Designing a minibinder against S-adenosylmethionine decarboxylase proenzyme

The surface covered by this binder consists of a helix, the loop leading into it and a neighbouring beta strand, with aromatic side chains set among charged ones. It belongs to the S-adenosylmethionine decarboxylase proenzyme of an unclassified Elusimicrobiota organism. The structures, and every verdict on whether a change helped or hurt binding, were computed rather than measured.

Target sequence: MKALGQHLILELYGCSAAALSSVTKVQDAMLKAARAADATIIDSIFHHFKPYGVSGVVVIAESHFAIHTWPEHRYASLDLYTCGEKTRPWQAFKVVKKIFKSTHFSVMKMERGLLPK

Starting minibinder, 92 residues: GKITVEELKEKAKEYIDELPDVSDAEKAKLKDAALNFLDMLKDEPQFQKDLEEYEDPGPLIEEVKDFIKDLFMDENGKVIPDNLKNYRVNPQ

Predicted starting complex, target first:
């Protein structure tokens, strides 16, 4: 049986600290990534933490995208989870890597929704 | 769709072989990364539809080249380290 979705578990290293510190920039990046994935954006929330960092979630019809940033480490953790039949999660990855100017990364693709039978 | 994933892999290897100022060792690493990536990309739902629907394979070949550049090379054309893992939970 085909999996219901793909979960890209993303480590972005060497990012722009300025971009990762900005709630506005992080929100813009995540919404652009969702659009690049051909996802249907339902809602989102982003929060700036003191002294540093942004956390956010984009709810999409196809599942969700999530991020937490550590500007002091030039690092971000992302979840790009997409279900459905018309998504481009790898395009979303390209978008966030480009906007945050990540110099290197680690990605695990996890097949999820492996239903029995 | 008139191109297979295996044909796209061959096009990727040809592209990588033609890259200027990239050592043979770096080309080998880039080929490994690109082929591993294509095995993951082939599972993308819209990519599967593109394979079926495109009569001219040119756009898909260019998309693969763009992924290679954007993911595995820096702005100077140097091959960057990557760590791509494919994981599947067996529901047994």
């Amino acid at each position: 049986m085909k999996a219901l979705g793909q979960h890209l578990i993303l480590e972005l290293y060497g990012c722009s600290a300025a971009a990762l510190s900005s709630v506005t920039k992080v929100q813009d990046a995540m919404l652009k990534a969702a659009r690049a994935a051909d996802a249907t954006i339902i809602d989102s929330i982003f929060h700036h933490f003191k002294p540093y960092g942004v956390s956010g979630v984009v709810v999409i019809a196809e599942s969700h995208f999530a991020i937490h940033t550590w500007p002091e480490h030039r690092y971000a953790s992302l979840d790009l989870y997409t279900c459905g039949e018309k998504t481009r999660p790898w395009q979303a990855f390209k978008v966030v890597k480009k906007i945050f100017k990540s110099t290197h990364f680690s990605v695990m693709k996890m097949e999820r929704g492996l239903l029995p039978k | 769709g008139k191109i297979t994933v295996e044909e796209l892999k061959e096009k990727a290897k040809e592209y990588i072989d033609e890259l200027p100022d990239v050592s043979d060792a770096e080309k080998a690493k880039l080929k490994d990364a690109a082929l591993n990536f294509l095995d993951m990309l082939k599972d993308e739902p819209q990519f599967q539809k593109d394979l079926e629907e495109y009569e001219d394979p040119g756009p898909l070949i260019e998309e693969v080249k763009d992924f290679i550049k954007d993911l595995f090379m820096d702005e100077n054309g140097k091959v960057i380290p990557d760590n791509l893992k494919n994981y599947r939970v067996n529901p047994q």

In the starting model, binder Phe37, Met40, Leu41 and Phe67 gathered around target Trp90, while binder Glu44 hydrogen-bonded to its backbone. Binder Asp43, Asp50 and Asp70 formed salt bridges with target Lys109, Arg88 and Lys94, respectively, and the binder's tail paired with the target strand. Each variant was made from the incumbent, the best design up to that point.

Variant 1. With L41K, E63S and N90L, the binder was predicted to grip the target far worse. Binder Leu41 had rested against target Trp90 and binder Glu63 had hydrogen-bonded to target Gln91, while binder Asn90 had no regular partner. No reliable complex emerged. A charge in the nonpolar cluster is a plausible cause, though the changes cannot be separated. The starting design stayed.

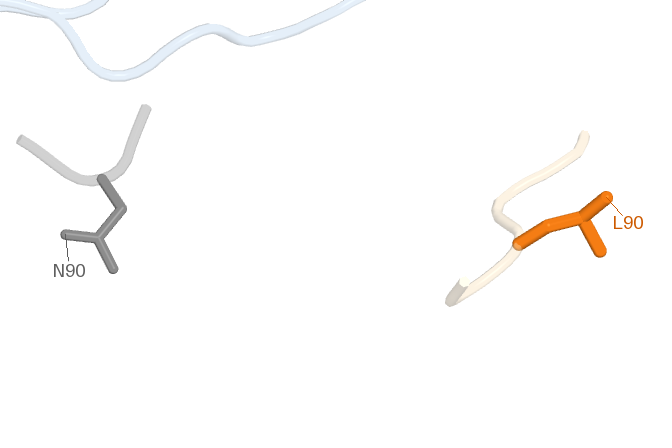
N90L, with the old side chain gray and the new one orange; target residues, blue in these close-ups, are too distant to appear here. Dashes in these pictures mark polar contacts in a single prediction; the text follows the consensus of the predictions, so the two can differ.

Variant 2. With L41Y and D50E in place, predicted binding fell sharply, and both were dropped. The binder could not be placed with confidence. Tyrosine may have been too bulky for the leucine's spot against target Trp90, while glutamate kept the charge that had paired with target Arg88 but altered its reach.

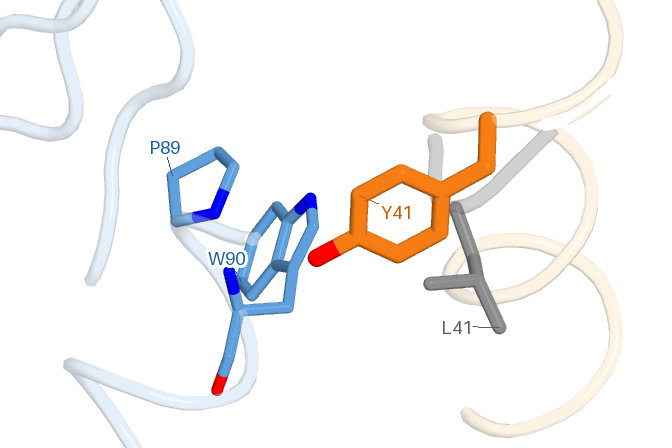
L41Y overlaid on the earlier pose, beside target Pro89 and Trp90.

Variant 3. As a result of F67S and Y87F, modelled affinity was lost, so the incumbent stood. Binder Phe67 had lain across target Trp90, Gln91 and Lys94, whereas serine offered only a hydrogen bond to that lysine, and binder Asp70 lost its salt bridge. The ring at binder position 87 moved from target Met108 and Met110 to Trp90, Phe105 and Val107, giving up its backbone pairing. The packing lost at position 67 may have outweighed the new contacts.

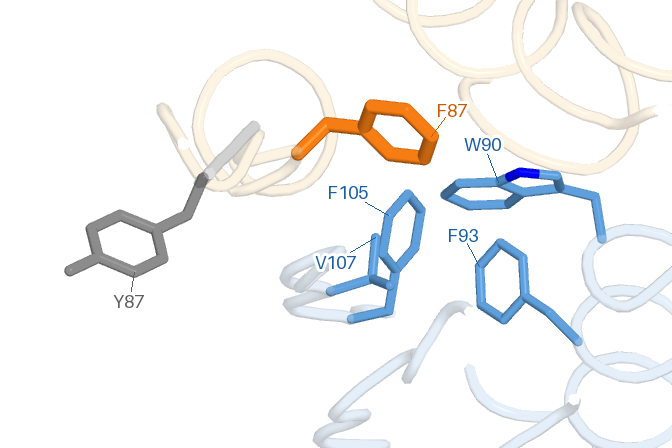
Y87F in the new pose, with target Trp90, Phe93, Phe105 and Val107.

Variant 4. In terms of predicted binding, E44D, K85E and P91I were a large step backward and were discarded. No dependable pose was found. Binder Glu44 had lain along target residues 87 to 90, and the shorter aspartate may not have reached the backbone there. Binder Lys85 had paired with the target strand and touched its Met108, so that charge reversal could also have mattered. Binder Pro91 had no lasting contact.

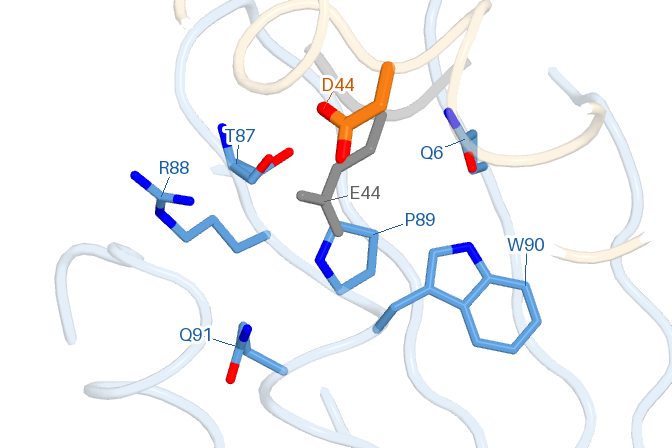
E44D on the earlier pose, near target Thr87, Arg88, Pro89 and Trp90.

Variant 5. With D70G and P91K, the binder's computed grip was far worse, and neither was kept. Binder Asp70 had both packed and paired its charge with target Lys94, while binder Pro91 sat outside the interface. Glycine removes the side chain and tends to destabilize a helix, which might explain why no convincing complex formed.

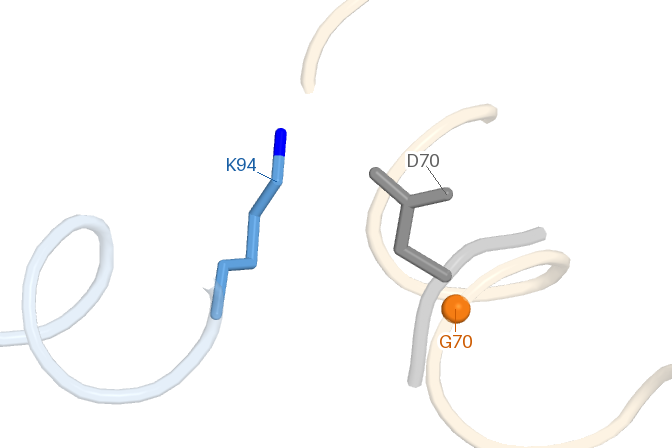
D70G on the earlier pose, next to target Lys94.

Variant 6. With D70V, P81S and K85S in place, predicted binding rose, and this became the incumbent. Binder Val70 lay against target Lys94 and Lys98, whose long hydrocarbon stems suit a nonpolar neighbour, and binder Glu63 and Asp66 took over the charge pairing with Lys94. Binder Ser85 lost the contact with target Met108 but kept its backbone bonds, and binder Ser81 only grazed the target, as the proline had. No single change can be credited, but an acid at binder position 70 was evidently dispensable.

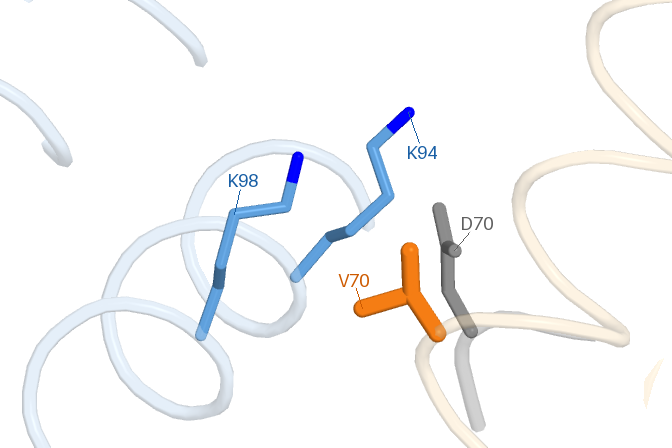
D70V with target Lys94 and Lys98.

Variant 7. As a result of E44Y, F72W and V89I, much of the predicted affinity was lost, and the incumbent remained. There was no trustworthy pose to inspect. Tyrosine removed the carboxylate by the backbone of target Trp90, and tryptophan may have crowded the place where binder Phe72 met target Phe105. Binder Val89 had only brushed the target, making it a weaker suspect.

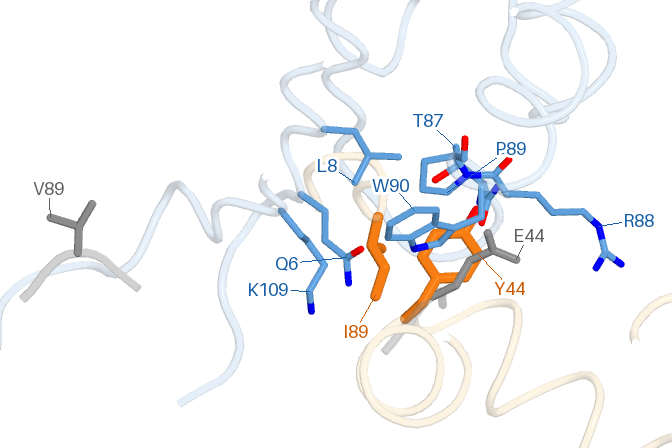
E44Y and V89I on the earlier pose, with target residues including Gln6, Arg88, Trp90 and Lys109.

Variant 8. For modelled binding, I3V and F67M were a major setback, and both were left behind. The binder found no settled position. Binder Ile3 had made no consistent contact, so suspicion falls on the loss of binder Phe67, whose flat ring may cover target Trp90, Gln91 and Lys94 better than a flexible methionine. An effect of I3V on the fold cannot be excluded.

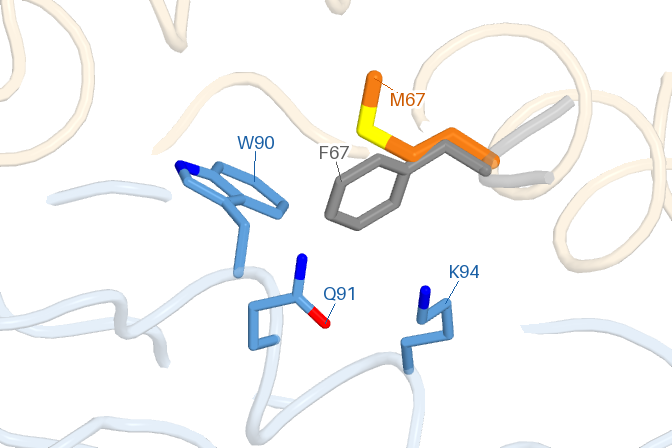
F67M on the earlier pose, facing target Trp90, Gln91 and Lys94.

Variant 9. With Q46E, D50E and N83I, the binder was expected to hold the target less well, and the incumbent stayed. Binder Glu46 and Glu50 both formed salt bridges with target Arg88, but the pose shifted. Binder Ile83 lost the asparagine's bonds to target Phe105, Ser106 and Val107, and binder Asp43 let go of target Gln6 and Lys109, the lysine pairing with binder Glu44 instead. The new charge pairs apparently did not make up for the rearrangement.

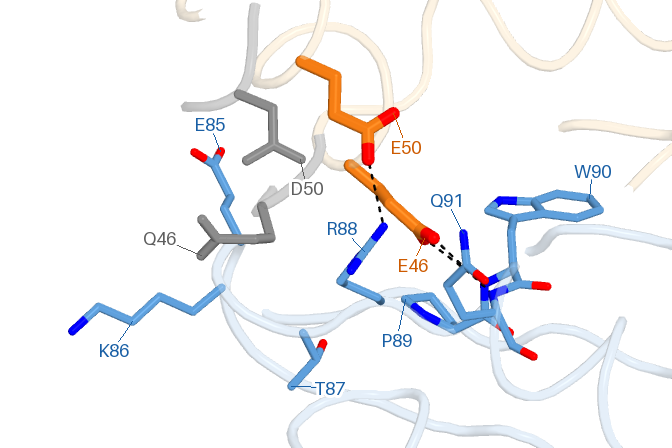
Q46E and D50E along target residues Glu85 to Gln91.

Variant 10. With E44Q and E63Q in place, computed binding dropped steeply, so neither went forward. Binder Glu44 had bonded to the backbone of target Trp90, and binder Glu63 to target Gln91 and Lys94. Glutamine preserves size and can still hydrogen-bond, so the absence of a credible complex suggests that negative charge mattered at one or both sites.

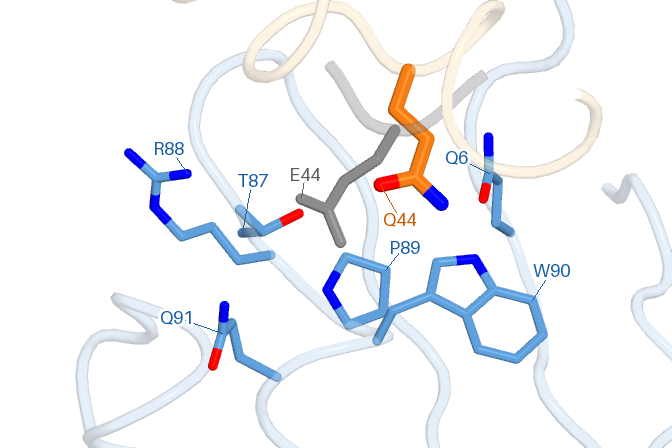
E44Q on the earlier pose, near target Gln6, Arg88, Pro89 and Trp90.

Variant 11. E44W, Q46T and N86E resulted in a heavy loss of predicted affinity and were set aside. No firm placement was obtained. Tryptophan probably could not reproduce the fit of binder Glu44 at the start of the target helix. Binder Gln46 had also leaned on target Lys86 and Arg88, and binder Asn86 on target Lys109, so the damage may have been shared.

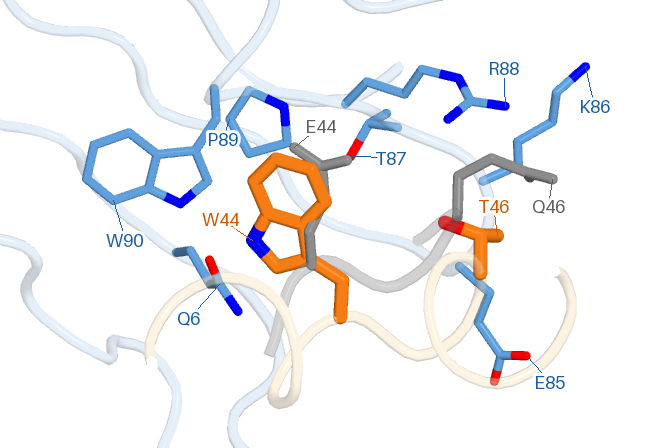
E44W and Q46T on the earlier pose, with target Gln6 and Glu85 to Trp90.

Variant 12. In terms of computed binding, F37W and F72I were a long step back from the incumbent, which was retained. Binder Phe37 had touched target Trp90, and binder Phe72 target Phe105. Enlarging one ring and replacing the other with a branched chain may have spoiled the fit despite keeping both hydrophobic, but the pose was too uncertain to tell.

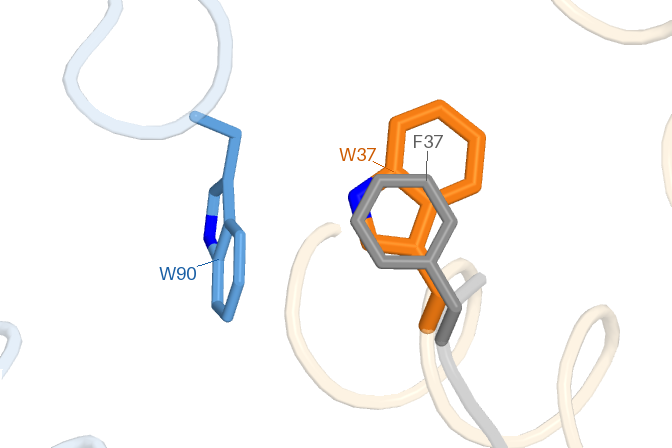
F37W on the earlier pose, beside target Trp90.

Variant 13. With L41V and K49E, the predicted grip was much weaker, and both were rejected. No reliable arrangement appeared. Valine is shorter than leucine and less comfortable in a helix, so it may have fallen short of target Trp90. Binder Lys49 had hydrogen-bonded to the backbone of target Glu85, and glutamate would forfeit that bond while bringing like charges together.

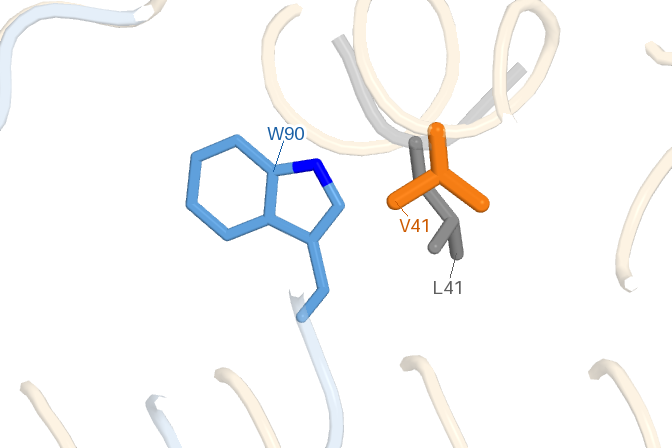
L41V on the earlier pose, next to target Trp90.

Variant 14. With E63R and L84I in place, modelled binding fell a long way, leaving the incumbent unchanged. Arginine put a positive charge where binder Glu63 had paired with target Lys94, and isoleucine reshaped a side chain that had rested on target Phe105 and Val107. Repulsion is a reasonable guess, with no dependable structure to confirm it.

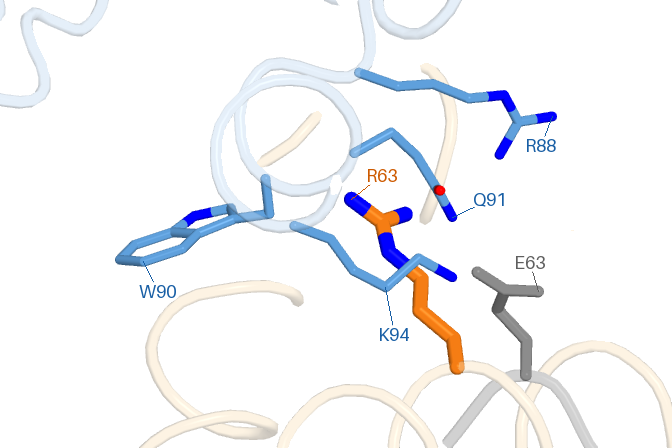
E63R on the earlier pose, among target Arg88, Trp90, Gln91 and Lys94.

Variant 15. As a result of L84I, V89E and P91M, expected affinity was greatly reduced, and none was carried on. The complex was again poorly defined. Of these binder positions, only Leu84 had been firmly engaged, against target Phe105 and Val107. Its replacement here and in variant 14 suggests that isoleucine's branching fitted badly, although L84I was never tried alone.

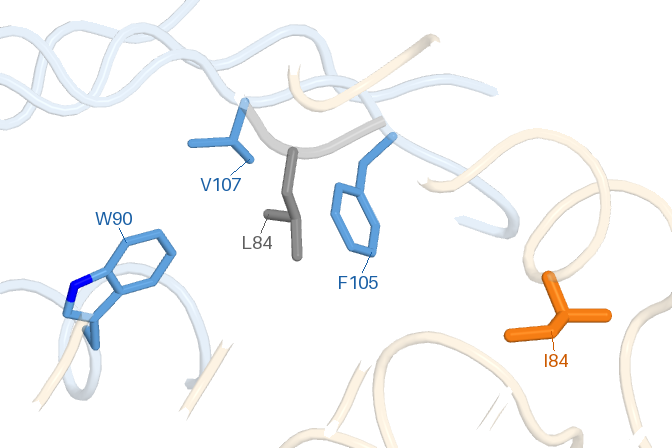
L84I on the earlier pose, with target Trp90, Phe105 and Val107.

Variant 16. In terms of predicted binding, N83D and Y87F were an improvement, and both entered the incumbent. The pose shifted, and binder Asp83 gave up the asparagine's hold on the target strand, while binder Ser85 and Asn86 bonded to the backbone of target Phe105. Binder Phe87 left the tyrosine's site on target Met108 and Met110 for Trp90, Phe105 and Val107, a nonpolar patch that should suit a ring without a hydroxyl. The same move occurred in variant 3, which points toward F67S as the liability there.

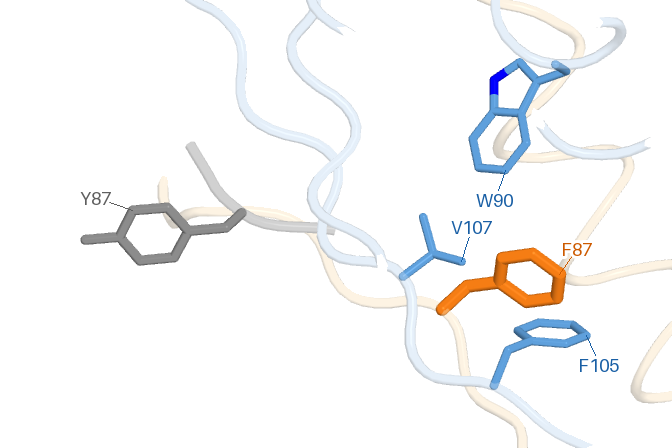
Y87F in the new pose, with target Trp90, Phe105 and Val107.

Variant 17. With I61M and N90S, the binder was predicted to grip better, and both were kept. Binder Asn90 had by now reached target Lys109, Met110 and Glu111. Serine kept the backbone pairing with target Lys109 and the contact with Met110, added Met108 and lost the bond to Glu111. Binder position 61 had no regular target contact before or after, so any effect was probably indirect. These small differences do not clearly explain the gain.

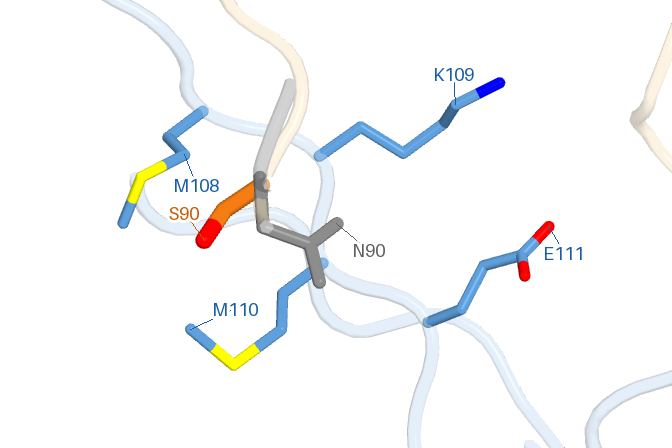
N90S alongside target Met108, Lys109, Met110 and Glu111.

The best design was variant 17, carrying I61M, D70V, P81S, N83D, K85S, Y87F and N90S. It was predicted to bind far better than the start, with a confidently modelled interface.

Final sequence: GKITVEELKEKAKEYIDELPDVSDAEKAKLKDAALNFLDMLKDEPQFQKDLEEYEDPGPLMEEVKDFIKVLFMDENGKVISDDLSNFRVSPQ

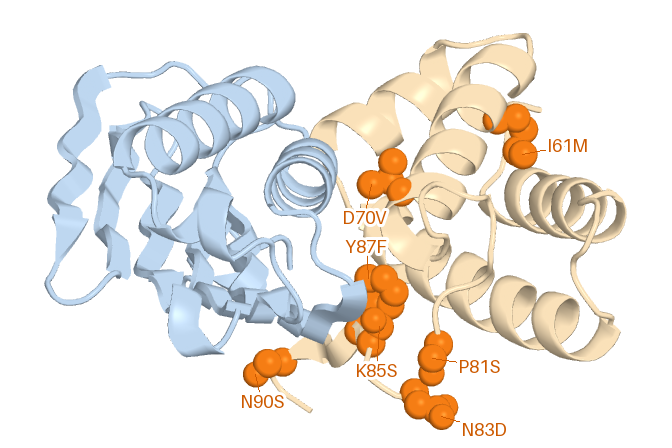
The whole final complex, with the target pale blue, the binder pale orange and side chains that differ from the start as orange spheres.

The predictions favored a close hydrophobic fit around target Trp90, supplied by binder Phe37, Met40, Leu41, Phe67 and Phe87, with binder Leu71 and Phe72 extending it to target Phe105. Around that core they favored glutamate at binder position 44 for the backbone of target Trp90, and acids facing the target's basic residues: binder Asp43 for Lys109, Asp50 for Arg88, and Glu63 and Asp66 for Lys94. Valine suited binder position 70, against the stems of target Lys94 and Lys98. Along the target strand, the favored tail paired backbone to backbone through binder Asn86, Arg88 and Ser90.

The predictions disfavored variants that resized or reshaped binder residues 37, 41, 67, 72 or 84, replaced Glu44, removed or reversed the charge of Glu63, or put glycine at position 70. Since every variant combined changes, these cautions are firmest where different replacements all fared poorly, as at binder positions 41, 44 and 63.